The binder in this study covers a largely hydrophobic patch on a HIT family protein from Actinomycetaceae. The patch is formed by the target's first helix and nearby loops, with acidic side chains around its rim. The 73-residue minibinder meets it mainly through its first two helices and the loop between them.

Target sequence: MSTVFEMIIDGQIPSKFIWADDQCVAISTIEPIEAGHTLVIPRQAIDKWTDLPPALLDHLFRVAQIIGRAQEQAFDVPRSAVIIAGFEVPHMHIHVVPAHTEAAVQLPRARAASDEELTVAAQSLREVLRQSGYEQHVPLELGSPRVS

Starting binder sequence: MSQFERLLKVLQEQQENPIVAYYLLKLLKIEAPKYSEEELKEMNEKYGFDYEKIRKSKTKEEFTKYLKEKRAQ

This is the structural model for those sequences.
Amino acid sequence: MSTVFEMIIDGQIPSKFIWADDQCVAISTIEPIEAGHTLVIPRQAIDKWTDLPPALLDHLFRVAQIIGRAQEQAFDVPRSAVIIAGFEVPHMHIHVVPAHTEAAVQLPRARAASDEELTVAAQSLREVLRQSGYEQHVPLELGSPRVS
Amino acid sequence: MSQFERLLKVLQEQQENPIVAYYLLKLLKIEAPKYSEEELKEMNEKYGFDYEKIRKSKTKEEFTKYLKEKRAQ
């Protein structure tokens, strides 16, 4: 049975795509802690981050680092925070959260945002990534993981 | 088929997967266009859901209760 993230990647469930490559995607969470809160998700549905093959682990964190730098630029935050939990979806993902303060780095502070708010934040990140030399990994359309 | 209708179809297909169904519930609240009363009735009948109950559900517990009640019918 497919996970929600597999269904998103396959186009069955709409999302807002920020990054795509052969190993992973990055999408907006529908309940951001802060504007620009992004999920880095391996295409392979692995339940626990501690079970990741080493090469995939390295790649996911490289992408998370790139996203985090883009968040700092796009949203003028002093930090990008990383959280890995995964209690509800058996498909590990890295939360990359633009944070103004340490108090913001709490998953229970996640709240639903409007489609307009999610779109504006996602497009801001996508533009920073394009300008930072990662345009080949920014999907052509917001709603699809296709890069070419 | 509109994006909203596609979400309702996926929800109809995934109602036995509570994690996926709950994500779809939250997404439906975000993506919902404005519908007339007539359009809502038509969609409720077509997909077998009470959209107002879906829209008003705030927790997994409330949504799970709705799914159990729907199955009992």

Every structure and outcome here is computed, and none comes from a laboratory measurement. Each candidate makes one change to the parent, meaning the best design so far, and is compared with it.

## Candidate 1: K34N

Binder K34, in helix 2, has no stable contact with the target. Replacing it with asparagine is predicted to improve binding. N34 makes no lasting contact either, so the interface does not explain the gain, although losing a positive charge could act indirectly. K34N is carried forward in the new parent.

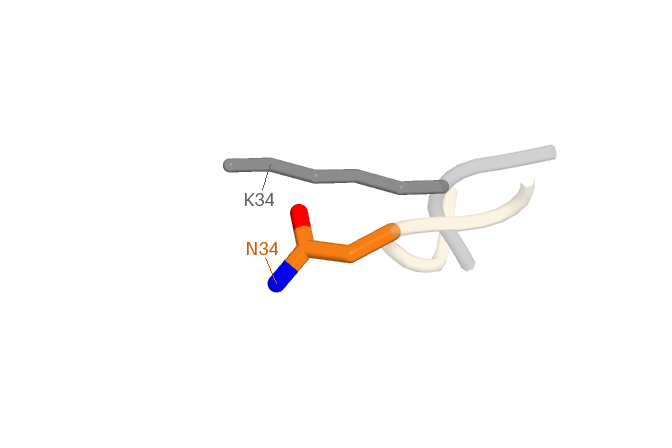
K34N is shown with the old side chain in gray and the new one in orange; target residues, blue in these close-ups, are too distant to appear here. In every panel, a dashed line is a polar contact in that particular model; the text follows the consensus of the predictions, so the two can differ.

## Candidate 2: I19L

Binder I19, in helix 2, rests against target E88. With leucine in its place, predicted affinity falls sharply. The model cannot place this binder with confidence, so no new contacts can be described. Leucine has the same atoms as isoleucine but branches farther from the backbone, and that shape may fit poorly here. The parent is kept.

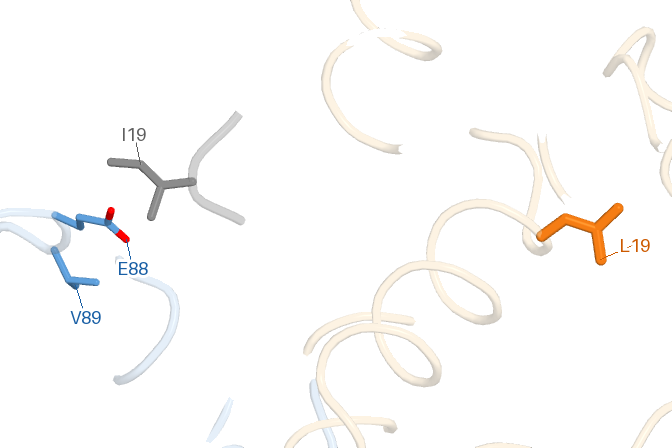
I19L is overlaid on the parent's pose beside target E88 and V89.

## Candidate 3: L27I

Binder L27, also in helix 2, packs against target P14. The swap to isoleucine is predicted to impair binding. I27 only grazes target I13 and I30, and binder N17 loses its contact with target M1. Moving the branch closer to the backbone probably pulls hydrophobic bulk away from the proline ring. L27 stays.

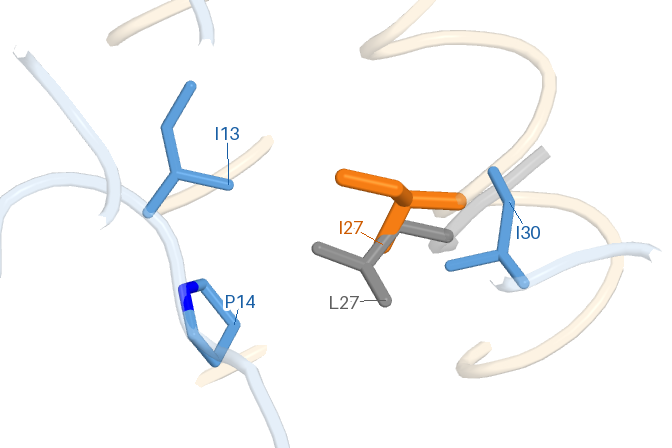
L27I is shown with target I13, P14 and I30.

## Candidate 4: L27S

The same leucine, which lies against target P14, now becomes serine. This candidate comes out far behind in the prediction, and its position on the target is uncertain. A small hydroxyl side chain probably cannot cover the nonpolar surface that leucine buries. The change is dropped.

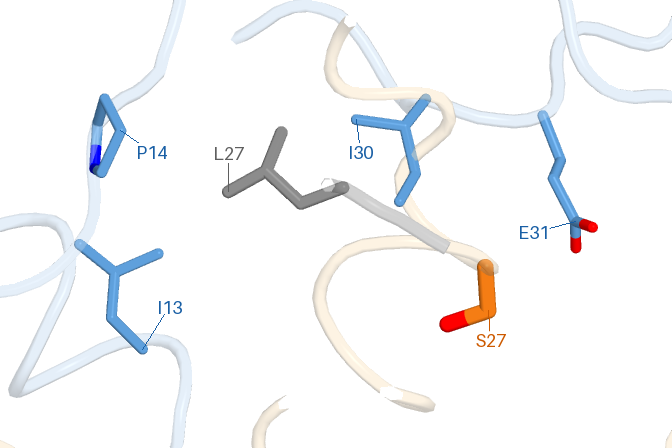
L27S is overlaid on the parent's pose near target I13, P14, I30 and E31.

## Candidate 5: Y23N

Binder Y23 reaches from helix 2 across target V4, I8, I13 and I30. When it becomes asparagine, the modelled interaction gets much weaker. N23 retains only the contact with V4, and binder I19 no longer packs on target E88. The likely cause is that a short, polar side chain cannot span the hydrophobic surface under the aromatic ring. The parent keeps its tyrosine.

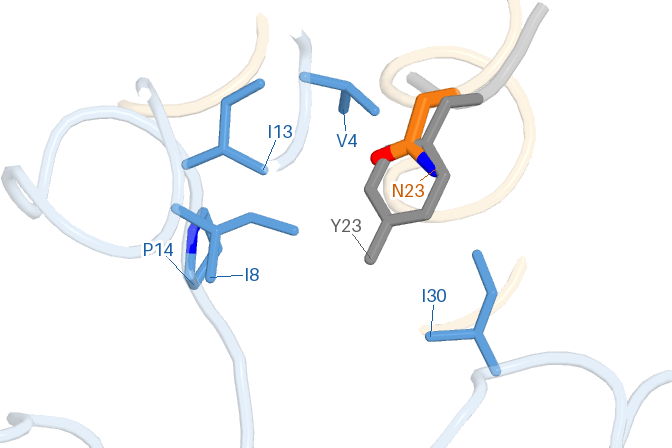
Y23N is shown among target V4, I8, I13, P14 and I30.

## Candidate 6: V10L

Binder V10, in helix 1, makes only glancing contact with target M7, Q12 and I13. With leucine here, predicted affinity rises. L10 packs against M7 and I13, suggesting that its extra length closes a gap between nonpolar surfaces. The gain comes even though binder N17 loses its packing on target M1, and binder I19 on target E88. V10L joins K34N in the parent.

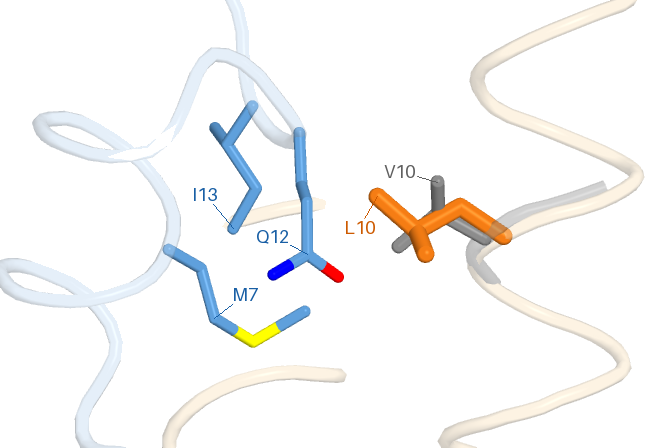
V10L is shown with target M7, Q12 and I13.

## Candidate 7: K26S

Binder K26, in helix 2, lies against target I30 and E31 and forms a salt bridge with the glutamate. After a change to serine, predicted binding is essentially unchanged. S26 just brushes target I30, and the salt bridge is gone. Elsewhere, binder N17 regains target M1 while binder Q3 leaves target P14.

The salt bridge seems to contribute little, perhaps because water competes well for charges at the rim of an interface. With no clear gain, K26 is retained.

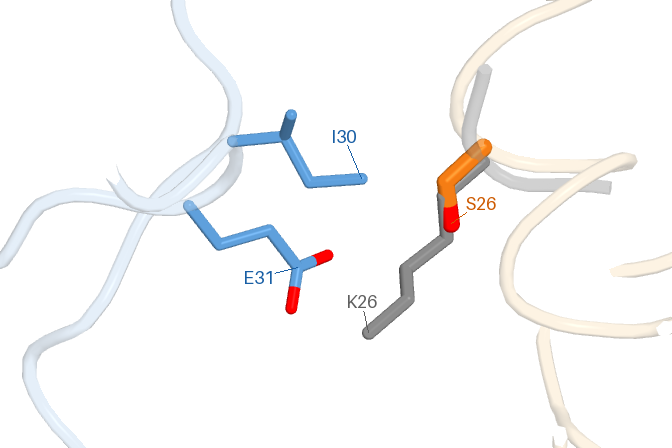
K26S is shown next to target I30 and E31.

## Candidate 8: L27F

In the current parent, binder L27 packs on target P14 and I30. Phenylalanine at this position is predicted to impair binding severely. F27 keeps those contacts and adds target I13, but binder Y23 loses its hold on target I8 and I13. The larger ring probably crowds its neighbour one helical turn away, showing how a residue can gain contact while the interface suffers. Leucine remains.

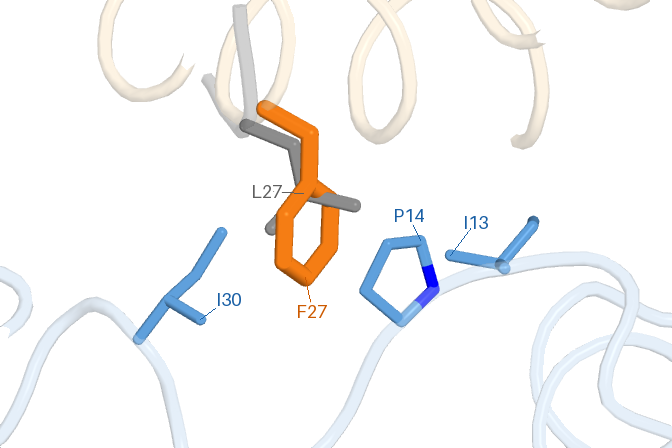
L27F is shown against target I13, P14 and I30.

## Candidate 9: I19L

This change returns on the parent that now carries V10L, where binder I19 lightly touches target E88, V89 and P90. Predicted binding is again greatly reduced. L19 only skims E88. Losing such faint contacts hardly explains so large a fall, but the same result on two parents suggests that leucine is a poor fit for this site. It is not adopted.

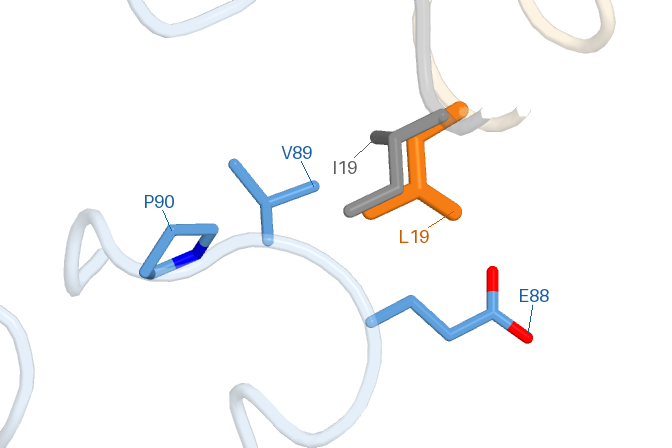
I19L is shown near target E88, V89 and P90.

## Candidate 10: K26P

Binder K26, with its packing on target I30 and its salt bridge to target E31, is replaced by proline. The modelled interaction becomes far weaker. P26 still packs on target I30, but binder I30, a turn farther along, loses contact with that same residue.

Serine gave up the salt bridge at no clear cost, so the backbone is the likelier problem. Proline lacks the amide hydrogen needed for helical hydrogen bonding and may distort helix 2. The parent stands.

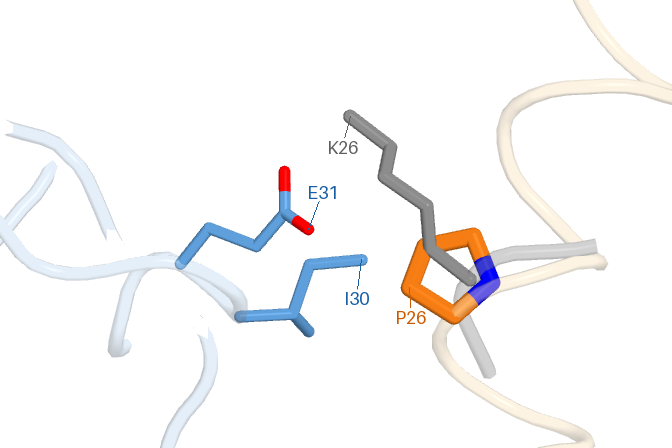
K26P is shown beside target I30 and E31.

## Candidate 11: Q14M

Binder Q14, in the loop between the first two helices, packs on target M7. Changing it to methionine causes a large fall in predicted affinity. M14 still packs on M7, so the contacts do not account for the result. The glutamine's amide may help the loop keep its shape or suit a partly exposed position. Q14 is kept.

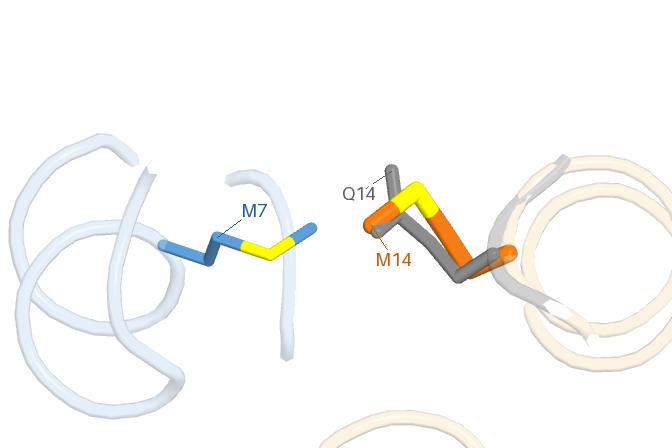
Q14M is shown with target M7.

## Candidate 12: E45D

Binder E45 sits in helix 3 without any persistent target contact. The candidate with aspartate here comes out far behind in the prediction. D45 has no steady contact either, yet the binder shifts on the target. Binder L10 loses target I13, binder L27 loses target P14, and binder I30 loses target D115.

Aspartate is shorter than glutamate and less favorable in helices, so it may disturb the fold that supports the binding face. The change is discarded.

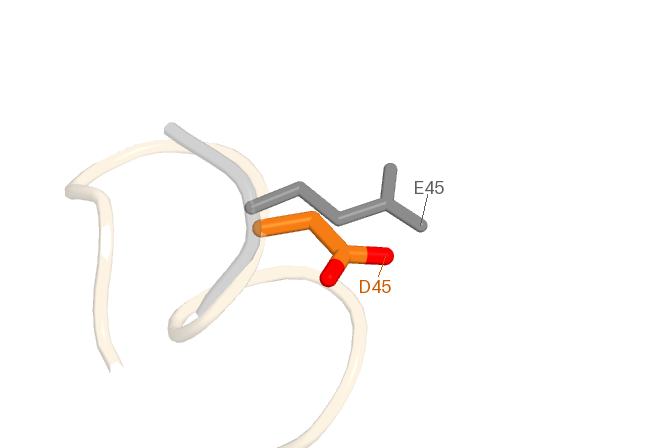
E45D is shown with the parent laid onto the new pose and no target residue near enough to draw.

## Candidate 13: I19Q

Binder I19, in loose contact with target E88, V89 and P90, becomes glutamine. The modelled interaction gets stronger. Q19 hydrogen bonds to the backbone of target S2 and V4 and packs on target T3 and P90. Binder N17 also packs on target M1 and hydrogen bonds to the S2 backbone, while binder Q3 loses target P14.

Backbone groups are exposed where the target's first helix begins, which probably makes this spot more welcoming to a polar side chain than to a hydrocarbon. I19Q is carried forward with K34N and V10L.

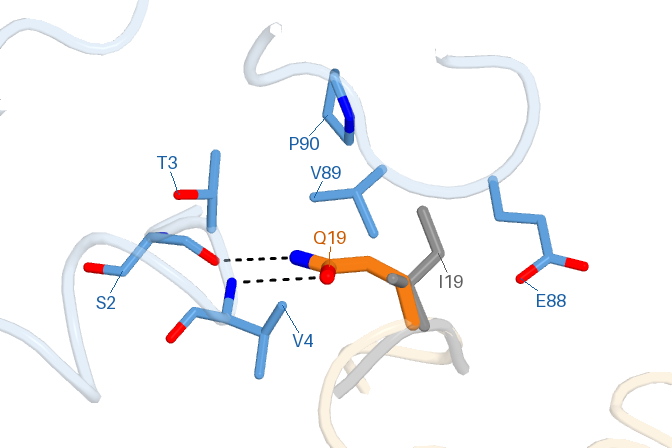
I19Q is shown with target S2, T3, V4, E88, V89 and P90.

## Candidate 14: E16V

Binder E16, in the loop before helix 2, makes slight contact with target M1. With valine there, predicted binding is reduced. V16 has no stable target contact, although binder Q19 gains packing on target V4. These small differences leave the outcome unexplained, but a branched, hydrophobic residue may be ill suited to this loop. The parent retains E16.

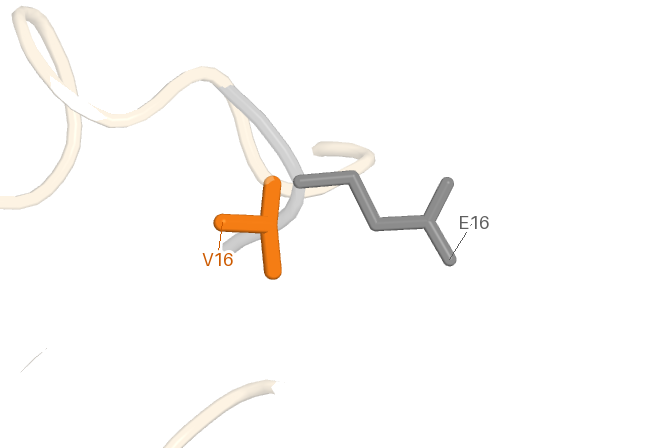
E16V is shown with no target residue close enough to include.

## Candidate 15: F4Y

Binder F4, in helix 1, does not steadily touch the target. Tyrosine adds a hydroxyl to its ring, and the candidate comes out about level in the prediction. Y4 likewise has no steady contact. Binder E31 is no longer close to the like-charged target D115, but easing that possible repulsion brings no evident benefit. F4 stays.

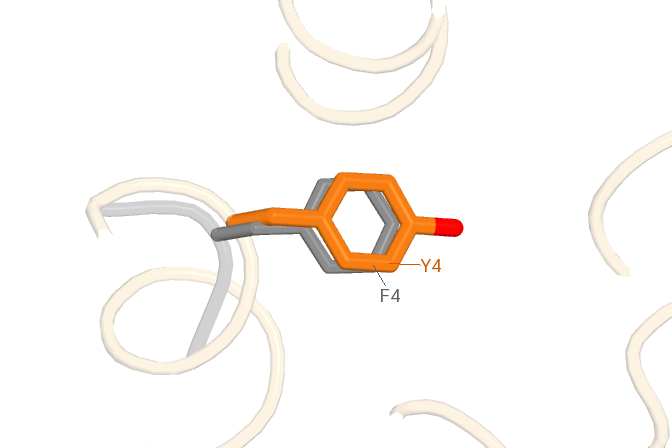
F4Y is shown with no target residue in drawing range.

## Candidate 16: K68Q

Binder K68 lies in helix 5 and has no sustained contact with the target. A change to glutamine leaves predicted affinity about the same. Q68 makes no such contact either, and one long, polar, helix-friendly residue probably substitutes easily for another here. The parent is unchanged.

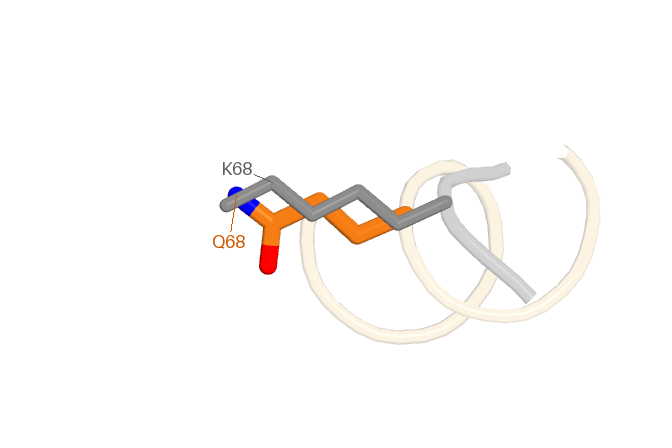
K68Q is shown without target residues, as none lies nearby.

## Candidate 17: Y23A

Binder Y23, still spanning target V4, I8, I13 and I30, is cut back to alanine. Predicted binding is greatly reduced. A23 reaches only V4. Binder Q19 gains packing on V4 and binder K60 forms a salt bridge with target E88, but these do not compensate.

Polar asparagine and nonpolar alanine lose the same contacts, which points to the size and reach of the ring as what matters. Y23 is retained.

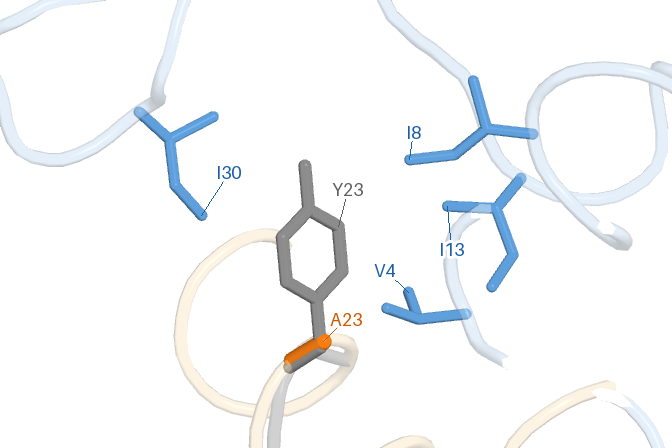
Y23A is shown with target V4, I8, I13 and I30.

## Candidate 18: Y22F

Binder Y22, in helix 2, makes no stable target contact. Removing its hydroxyl to give phenylalanine leaves the modelled interaction much as it was. F22 does not engage the target either, so the hydroxyl appears dispensable. The salt bridge between binder K60 and target E88 appears here too, without a clear advantage. The parent keeps Y22.

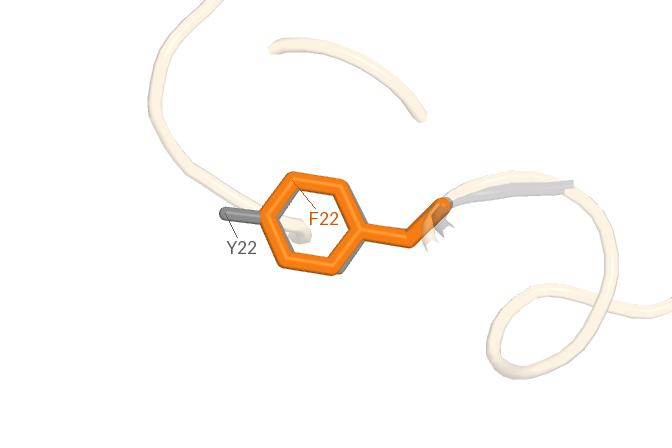
Y22F is shown with no target residue near enough to appear.

## Candidate 19: Q19T

Binder Q19 hydrogen bonds to the backbone of target S2 and V4 and packs on target T3 and P90. With threonine in its place, predicted binding is roughly unchanged. T19 only brushes target E88 and V89, and the hydrogen bond from binder N17 to target S2 also disappears.

Those hydrogen bonds therefore seem not to be essential. Glutamine and threonine are both polar, which may matter more here than any particular bond. Q19 stays in the parent.

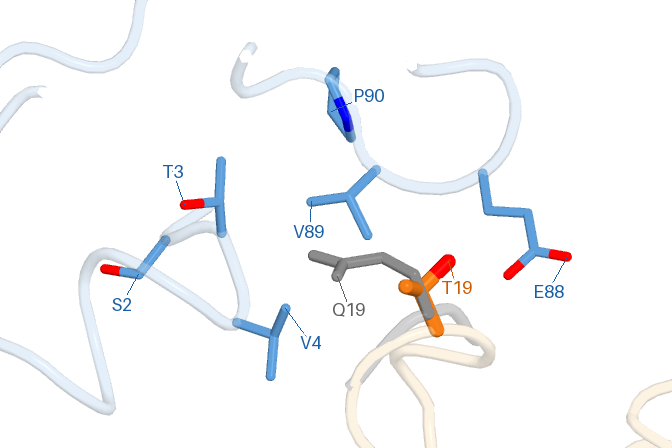
Q19T is shown with target S2, T3, V4, E88, V89 and P90.

## The final design

The best design overall is candidate 13, which carries V10L, I19Q and K34N. It comes out far ahead of the starting binder in the prediction, and its interface is modelled with confidence.

Final binder sequence: MSQFERLLKLLQEQQENPQVAYYLLKLLKIEAPNYSEEELKEMNEKYGFDYEKIRKSKTKEEFTKYLKEKRAQ

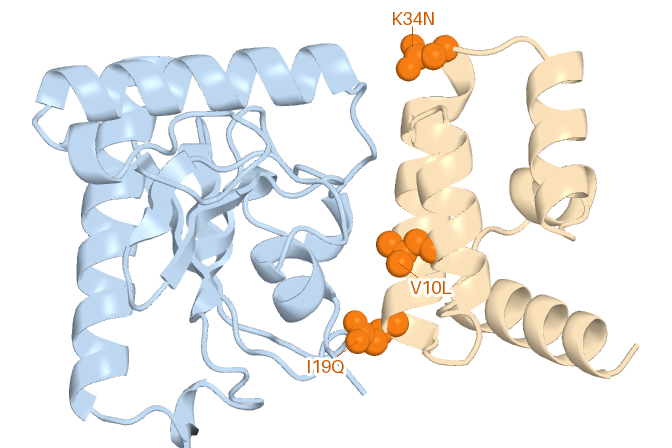
The final complex shows the target in pale blue, the binder in pale orange and the changed side chains V10L, I19Q and K34N as orange spheres.

## What this target wants from a binder

The predictions favor closely fitted hydrophobic side chains over target V4, M7, I8, I13, P14 and I30. Binder position 23 does best with its large tyrosine ring, compared with the small residues tried. Position 27 favors leucine over smaller, bulkier or differently branched alternatives, and position 10 favors leucine over valine for reaching target M7 and I13. Binder L7, V20, L24 and I30 complete this hydrophobic face in the model, though none was varied.

Near the start of the target's first helix, the predictions favor a polar residue at binder position 19, either glutamine or threonine, and strongly disfavor leucine. Binder N17 adds a backbone hydrogen bond to target S2 in the final model. In the same binder loop, Q14 and E16 fare better than the hydrophobic replacements tried. The salt bridge from binder K26 to target E31 appears optional, but proline at that position is best avoided.

Away from the contact surface, the predictions tolerate conservative changes at binder positions 4, 22 and 68. They also favor asparagine over lysine at 34 and glutamate over aspartate at 45, so even a residue with no steady target contact deserves checking before it is treated as free to change.